The target was a hemerythrin-like domain-containing protein from a Chitinophagaceae bacterium: MVQVDISQLSGECSVWRETLRQHREELTNDETKLREIAGKSLSKEQLQDVEHLHNQFHIQLINIHDLKQAIKVHDRKINFEKVAFNGHANEDSYARHESLHEEYQNMLQTLEDLRSEFKEFIKST

The starting binder was a 115-residue nanobody (VHH): QVQLVESGGALVQPGGSLRLSCAASGFALSRYTTRWYRQAPGKEREWVAGMLGFADATSYEDSVKGRFTISRDDARNTVYLQMNSLKPEDTAVYYCNVKRYSDYWGQGTQVTVSS

Predicted complex (target, then binder):
């Protein structure tokens, strides 16, 4: 059995949730900027770009919420198991933590790419 | 049971006006971008105008700018295309389109501009 400090895992969950919260706020601000642009006369291509970005913002705000909740539930579970199992989590919980870490890393890449796409759109308008 | 139904097509003289309607059922038009297309006999379907669902922004193909106006009535769940200063080259079947999970099209309404 691989031995991992549960307080380190819980600390990672806290960092992940805070980083996702910051990205949620950034997307919310970007959505506001997008709506201001969407109040203007647009070219055909701009209308398509605004529609795409708006759809992506909506999708990713939902995905951020869902991942934050999954991490929260996981963090509660590992802290309960720390008490119940003398400082160790269930094997399934260690595996879940690694899976959430991968989801988190993929989410960050998606959010960075989306924000870069938005910044390029703003710069071109 | 998503459905789009165009209406308002008619025979009109050059310089005349016509208003097309696209009534939607099964979803709210205000959530999606609505587009008007037209297809003349023997030609490919071409984009005419578009309107965002979440905002009032509109866009028009160059040959119809200043003559055609797209608008939406959310209470009736209907999009309109007001066509003024009609020309014979505007003769076509007009379609409304919404992209949700896939593209949805109405059956079209015939506009004929002829003296």
């Amino acid at each position: 059995m691989v031995q991992v400090d549960i307080s380190q895992l819980s600390g990672e969950c806290s960092v992940w949730r805070e980083t996702l919260r910051q990205h949620r706020e950034e997307l919310t601000n970007d959505e506001t900027k997008l709506r201001e642009i969407a109040g203007k006369s647009l070219s055909k291509e701009q209308l398509q770009d605004v529609e795409h970005l708006h759809n992506q913002f909506h999708i990713q705000l939902i995905n951020i919420h869902d991942l934050k909740q999954a991490i929260k539930v996981h963090d509660r579970k590992i802290n309960f198991e720390k008490v119940a199992f003398n400082g160790h989590a269930n094997e399934d919980s260690y595996a879940r933590h690694e899976s959430l870490h991968e989801e988190y890393q993929n989410m960050l890449q998606t959010l960075e790419d989306l924000r870069s796409e938005f910044k390029e759109f703003i710069k071109s308008t | 049971q998503v459905q789009l139904v165009e209406s308002g097509g008619a025979l009109v003289q050059p310089g005349g006006s016509l208003r097309l309607s696209c009534a939607a059922s099964g979803f709210a038009l205000s959530r999606y971008t609505t587009r008007w297309y037209r297809q003349a006999p023997g030609k490919e379907r071409e984009w005419v105008a578009g309107m965002l669902g979440f905002a009032d922004a509109t866009s028009y193909e160059d040959s119809v700018k200043g003559r055609f106006t797209i608008s939406r009535d959310d209470a009736r769940n209907t999009v309109y295309l007001q066509m003024n200063s009609l020309k014979p080259e505007d003769t076509a079947v007009y379609y409304c389109n919404v992209k949700r999970y896939s593209d949805y099209w109405g059956q079209g309404t015939q506009v004929t501009v002829s003296s």

The site considered here ran from target Leu34 to His54, covering two helical stretches and the loop from Lys40 to Ser43 between them. It mixed nonpolar residues (Leu34, Ala38, Leu42, Leu47, Val50) with charged ones (Arg35, Lys40, Lys44, Glu51).

Residues are numbered sequentially along each chain, with no antibody scheme applied. Every structure was modelled and every verdict on binding was predicted from those models, with nothing measured. Each trial was made on the best design so far, called the template. The first template was the starting nanobody, which could not be placed on the target with confidence.

## Trial 1

D56S+T58I+S59K changed three residues of the binder's second binding loop, CDR2, none with known contacts. Predicted binding was weaker. The replacements removed an acid and added a base and a hydrophobic side chain, but no reliable pose emerged to show which mattered.

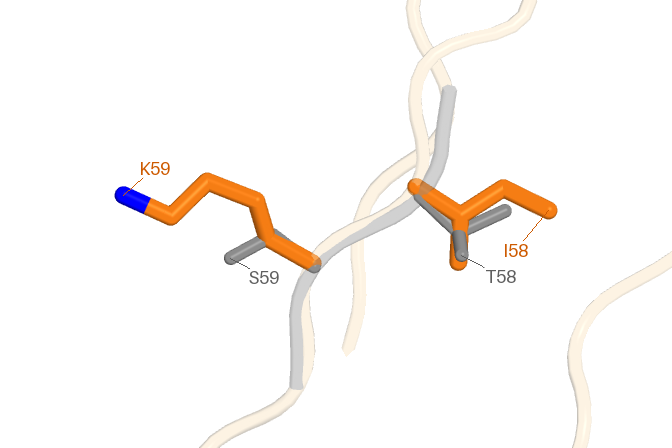
S59K and T58I, with the old binder laid onto the new pose, old side chains gray and new ones orange; target residues, otherwise blue, are too distant to be drawn. Here and below, any dashes link polar atoms that lie close in one sampled model; only those that persist from model to model count as bonds in the text.

## Trial 2

R35W+F54Y+S59R replaced binder Arg35 in CDR1 and Phe54 and Ser59 in CDR2, whose partners were undefined. The combination was computed to be unfavorable. It kept the net charge while adding bulk, but the placement stayed too uncertain to reveal a cause.

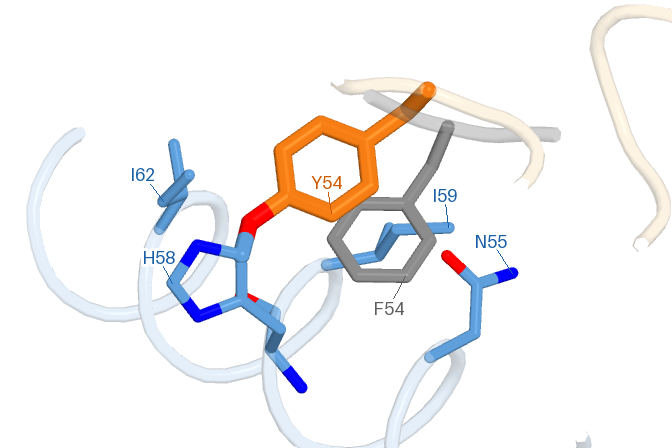
F54Y with target Asn55, His58, Ile59 and Ile62, the old binder laid onto the new pose.

## Trial 3

G50L+L52K gave binder Gly50 a side chain and put a charge in place of Leu52; neither had an assigned contact. Predicted affinity fell. The pose remained unresolved, so crowding at position 50 or lost nonpolar surface at 52 were only possibilities.

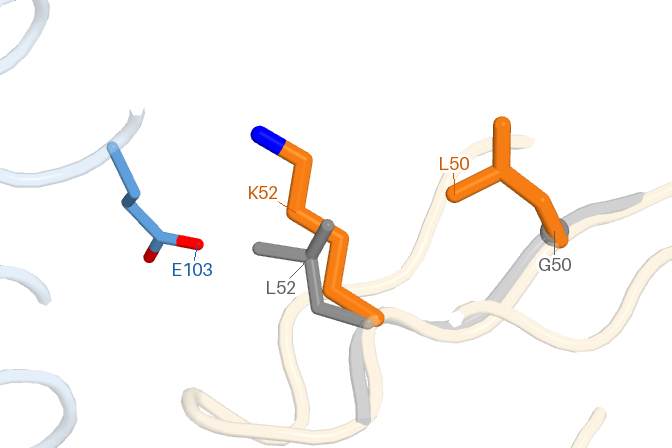
L52K and G50L with target Glu103, the old binder superimposed on the new pose.

## Trial 4

L52F+T58S made binder Leu52 aromatic and trimmed a methyl group from Thr58, still without contacts to compare against. The pair was expected to hurt binding. Both replacements were fairly conservative, and no dependable interface appeared to explain the loss.

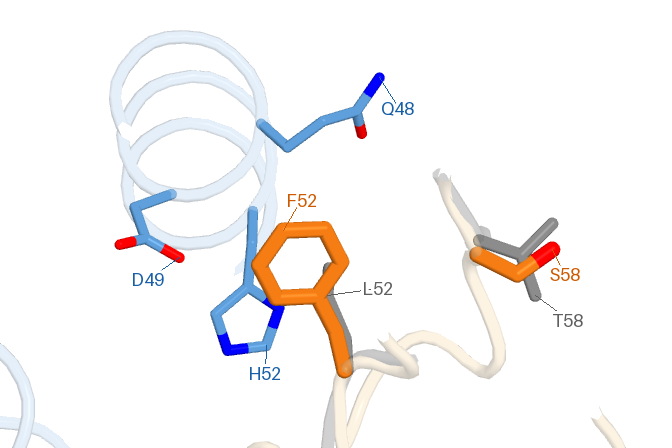
L52F and T58S with target Gln48, Asp49 and His52, the old binder overlaid on the new pose.

## Trial 5

R35N+F54D+T58F altered binder Arg35, Phe54 and Thr58, all of unknown role in the template. Predicted binding weakened. The variant was more negative and had its CDR2 aromatic ring in a new position, but neither feature could be tied to a trustworthy contact.

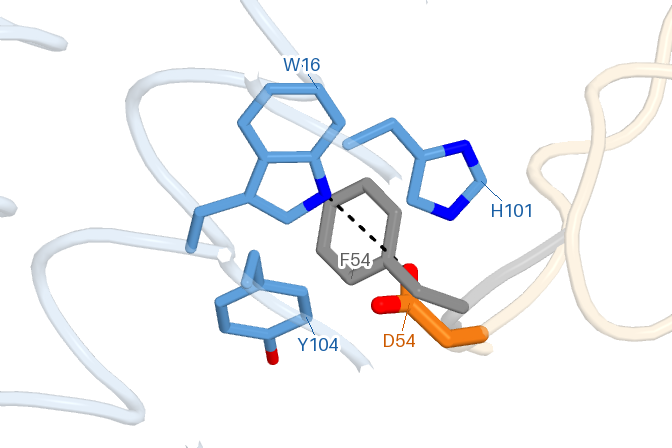
F54D with target Trp16, His101 and Tyr104, the old binder laid onto the new pose.

## Trial 6

F54M+S59T exchanged the ring of binder Phe54 for a flexible chain and added a methyl group to Ser59. Neither old residue had an established partner. These replacements were expected to reduce affinity. Methionine keeps hydrophobicity but lacks a flat, rigid face, a possible cost that the doubtful pose could not confirm.

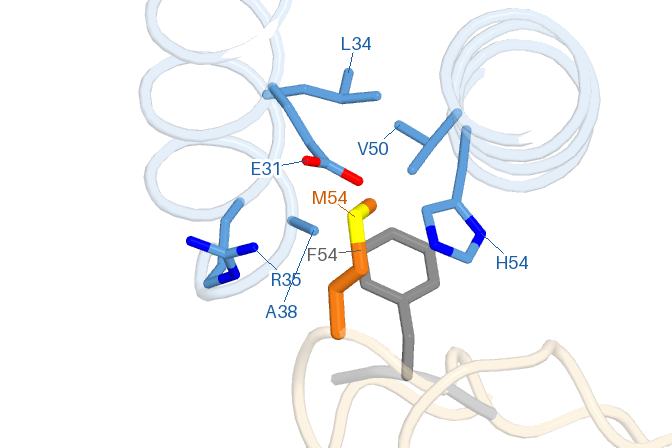
F54M with target Glu31, Leu34, Arg35, Ala38, Val50 and His54.

## Trial 7

F54T+S59Q put polar side chains at the same two unplaced binder positions. The result was computed to be unfavorable, and the binding mode stayed unsettled. Every variant lacking Phe54 had so far fared worse, suggesting that the ring was useful, although it had never been changed alone.

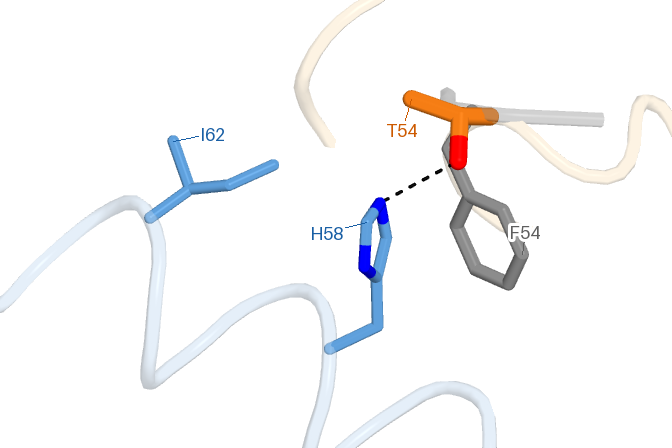
F54T with target His58 and Ile62, the old binder superimposed on the new pose.

## Trial 8

L52M+S59N kept binder position 52 nonpolar and position 59 polar while reshaping both; their earlier contacts were unknown. Predicted affinity dropped. No credible pose was available to account for it.

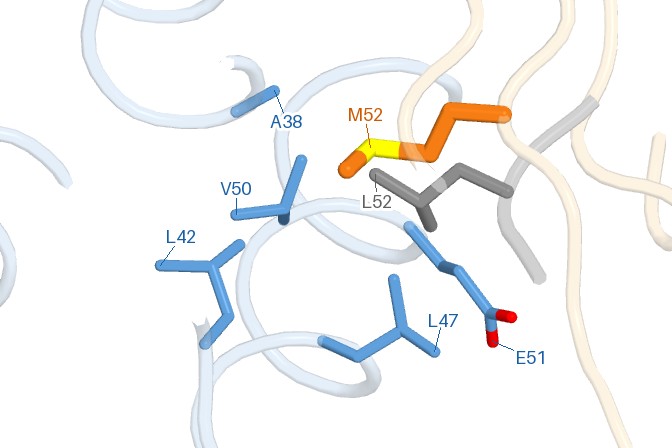
L52M with target Ala38, Leu42, Leu47, Val50 and Glu51.

## Trial 9

R35I+A57W introduced bulky hydrophobic side chains at binder Arg35 and Ala57, neither with a defined partner. Predicted binding was weaker than the template's, and placement remained uncertain. Added nonpolar surface generally helps only where it meets a matching patch, which these side chains may not have found.

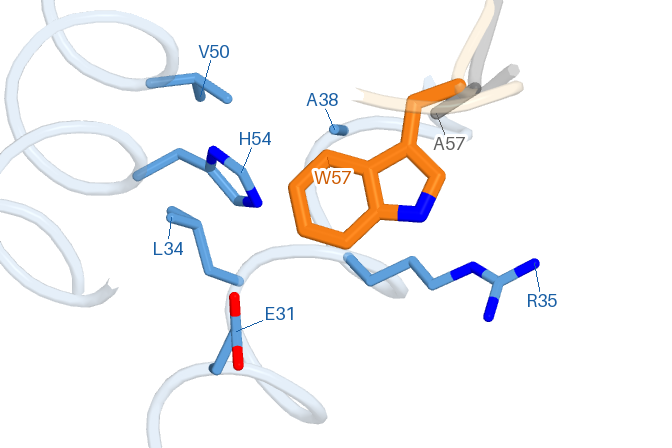
A57W with target Glu31, Leu34, Arg35, Ala38, Val50 and His54, the old binder overlaid on the new pose.

## Trial 10

R35K+T58L+S59P kept the charge of binder Arg35 and removed the hydroxyls of Thr58 and Ser59, all without mapped contacts. The set was expected to hurt. Proline restricts the backbone and removes a hydrogen-bond donor, but the modelled complex was too doubtful to single it out.

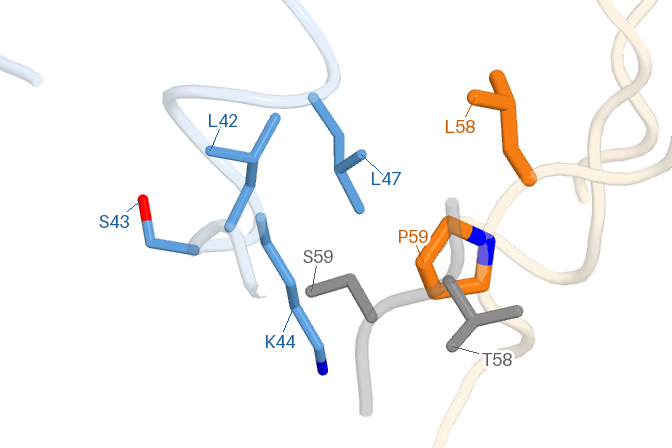
S59P and T58L with target Leu42, Ser43, Lys44 and Leu47.

## Trial 11

D56G+R100M+Y101L changed binder Asp56 in CDR2 and Arg100 and Tyr101 in CDR3, whose contacts were undetermined. Predicted affinity was essentially unchanged, and the template was retained. None of the new residues touched the target consistently, which may be why they were tolerated.

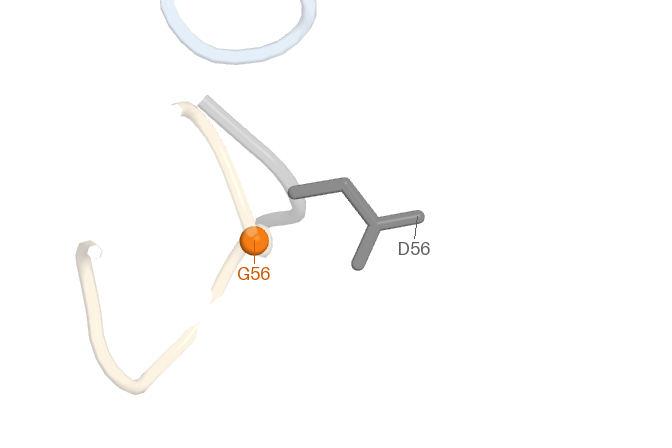
D56G, with no target residue near enough to be drawn.

## Trial 12

R31D+T34P+K99V replaced binder Arg31 and Thr34 in CDR1 and Lys99 in CDR3, again with no known partners. The combination was computed to be unfavorable and gave no reliable pose. The shift toward negative charge or backbone strain from proline could have contributed.

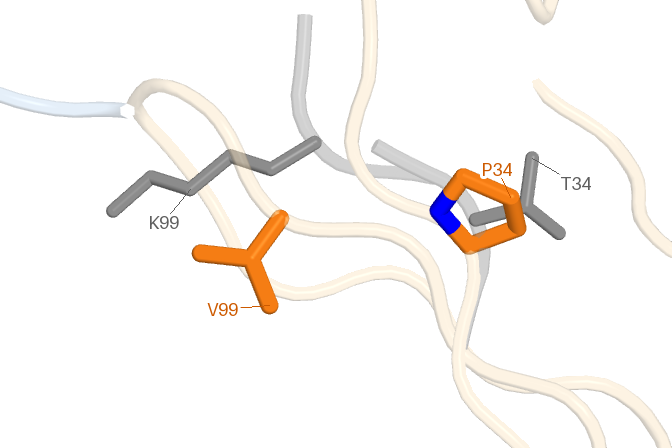
K99V and T34P, with no target residue within drawing distance.

## Trial 13

L52P+S59A put a proline in place of binder Leu52 and removed the hydroxyl of Ser59, neither of which had an assigned contact. Predicted affinity rose, and this variant became the template.

The binder now had a defined pose, in which Pro52 rested against target Leu47 and Val50, and Ala59 against target Leu42 and Leu47. Compact nonpolar side chains plausibly let CDR2 lie close to this hydrophobic patch, and Pro52 may also have steadied the loop. That would fit the poorer results with larger residues at both positions, though neither replacement was tested alone.

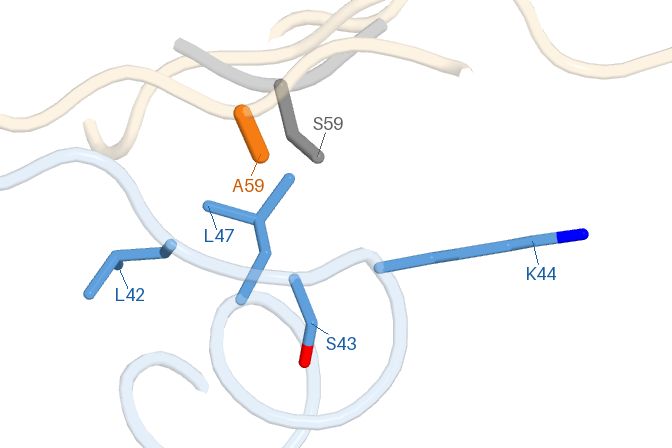
S59A with target Leu42, Ser43, Lys44 and Leu47.

## Trial 14

A57G+K99R+D103E was made on the template carrying Pro52 and Ala59. Binder Ala57 had lain against target Ile37 and Leu42, while binder Lys99 only grazed target Glu51 and Asp103 had no lasting contact. Predicted binding was much stronger, and all three replacements were carried forward.

Gly57 formed a backbone-to-backbone hydrogen bond with target Ala38. Binder Pro52 gained contact with target Leu42, and binder Phe54 with target Ala38. Arg99 still only brushed Glu51, and Glu103 stayed unengaged. Glycine's small size and flexibility probably let CDR2 settle closer, but a contribution from the CDR3 replacements could not be excluded.

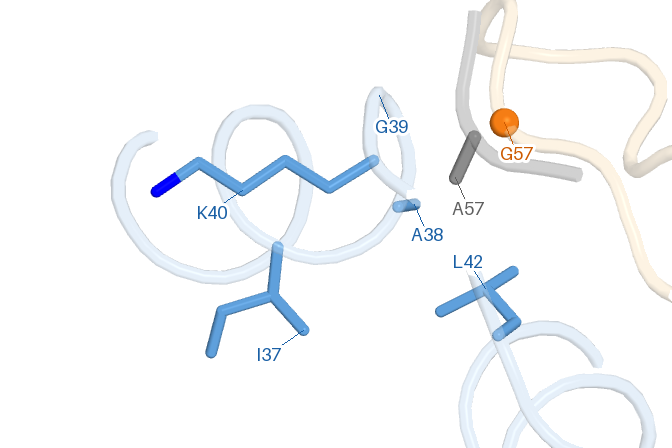
A57G with target Ile37, Ala38, Gly39, Lys40 and Leu42.

## Trial 15

F54L+G57K changed two CDR2 residues. Binder Phe54 had nestled among target Leu34, Arg35, Ala38, Val50 and His54, with a backbone hydrogen bond to that arginine, and binder Gly57 had bonded to the backbone of target Ala38. Predicted affinity fell sharply, so the template stood.

The variant could no longer be placed with confidence. Leucine may have underfilled the ring's space, and lysine may have blocked the close backbone approach. Either would agree with the earlier losses involving Phe54 replacements and A57W.

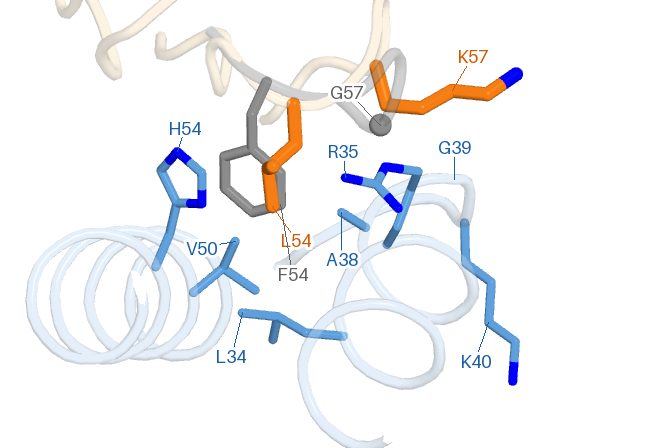
F54L and G57K with target Leu34, Arg35, Ala38, Gly39, Lys40, Val50 and His54.

## Trial 16

R35F+P52I replaced binder Arg35, which had formed a salt bridge with target Glu51, and binder Pro52, which had touched target Leu42 and Leu47. The pair was expected to reduce affinity greatly and was not kept.

Phe35 met target Leu47, but the salt bridge was gone. Ile52 kept both leucine contacts and also reached target Val50. Elsewhere, binder Thr33 switched from packing against target Glu51 to hydrogen bonding with it, binder Ala59 gained target Ser43, and binder Phe54 lost target Leu34. The added contacts apparently did not offset the lost charge pair, a possible change in loop shape, or both.

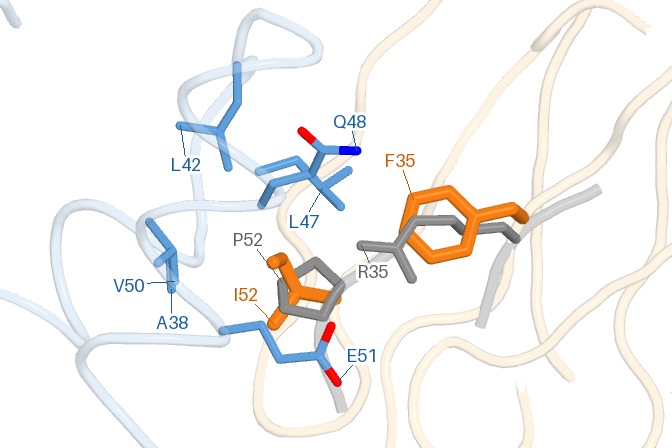
P52I and R35F with target Ala38, Leu42, Leu47, Gln48, Val50 and Glu51.

## The resulting design

The best design came from trial 14 and carried L52P+A57G+S59A+K99R+D103E. Its predicted binding was far stronger than the starting nanobody's, with an interface modelled at moderate confidence.

Its sequence was: QVQLVESGGALVQPGGSLRLSCAASGFALSRYTTRWYRQAPGKEREWVAGMPGFADGTAYEDSVKGRFTISRDDARNTVYLQMNSLKPEDTAVYYCNVRRYSEYWGQGTQVTVSS

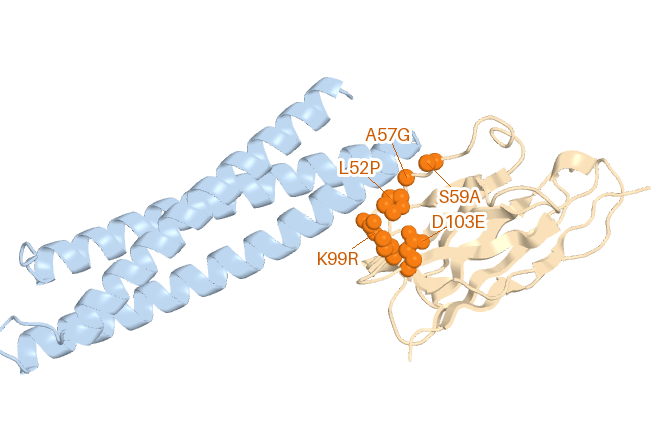
The whole final complex, with the target pale blue, the binder pale orange and side chains that differ from the start as orange spheres.

The predictions favored a CDR2 lying close against the target's helices and connecting loop. On the binder, that meant phenylalanine at 54 reaching both helices, Ala55 against target Ala38, and compact nonpolar Pro52 and Ala59 on target Leu42 and Leu47. Glycine suited position 57, where the backbone bonded to target Ala38, and binder Thr58 continued this backbone pairing with target Lys40 and Leu42. Around this core, binder Arg35 paired with target Glu51, binder Thr33 touched target Leu47 and Glu51, and the binder's framework Trp47 lay against target Lys44.

The predictions disfavored every variant that replaced binder Arg35 (even with lysine), Phe54 (even with tyrosine) or Thr58. They also disfavored bulky residues at 57, larger alternatives to proline at 52, and every replacement larger than alanine tried at 59. Because replacements always came in groups, these preferences remain inferences, but together they favored close backbone fit and a preserved salt bridge over added hydrophobic bulk.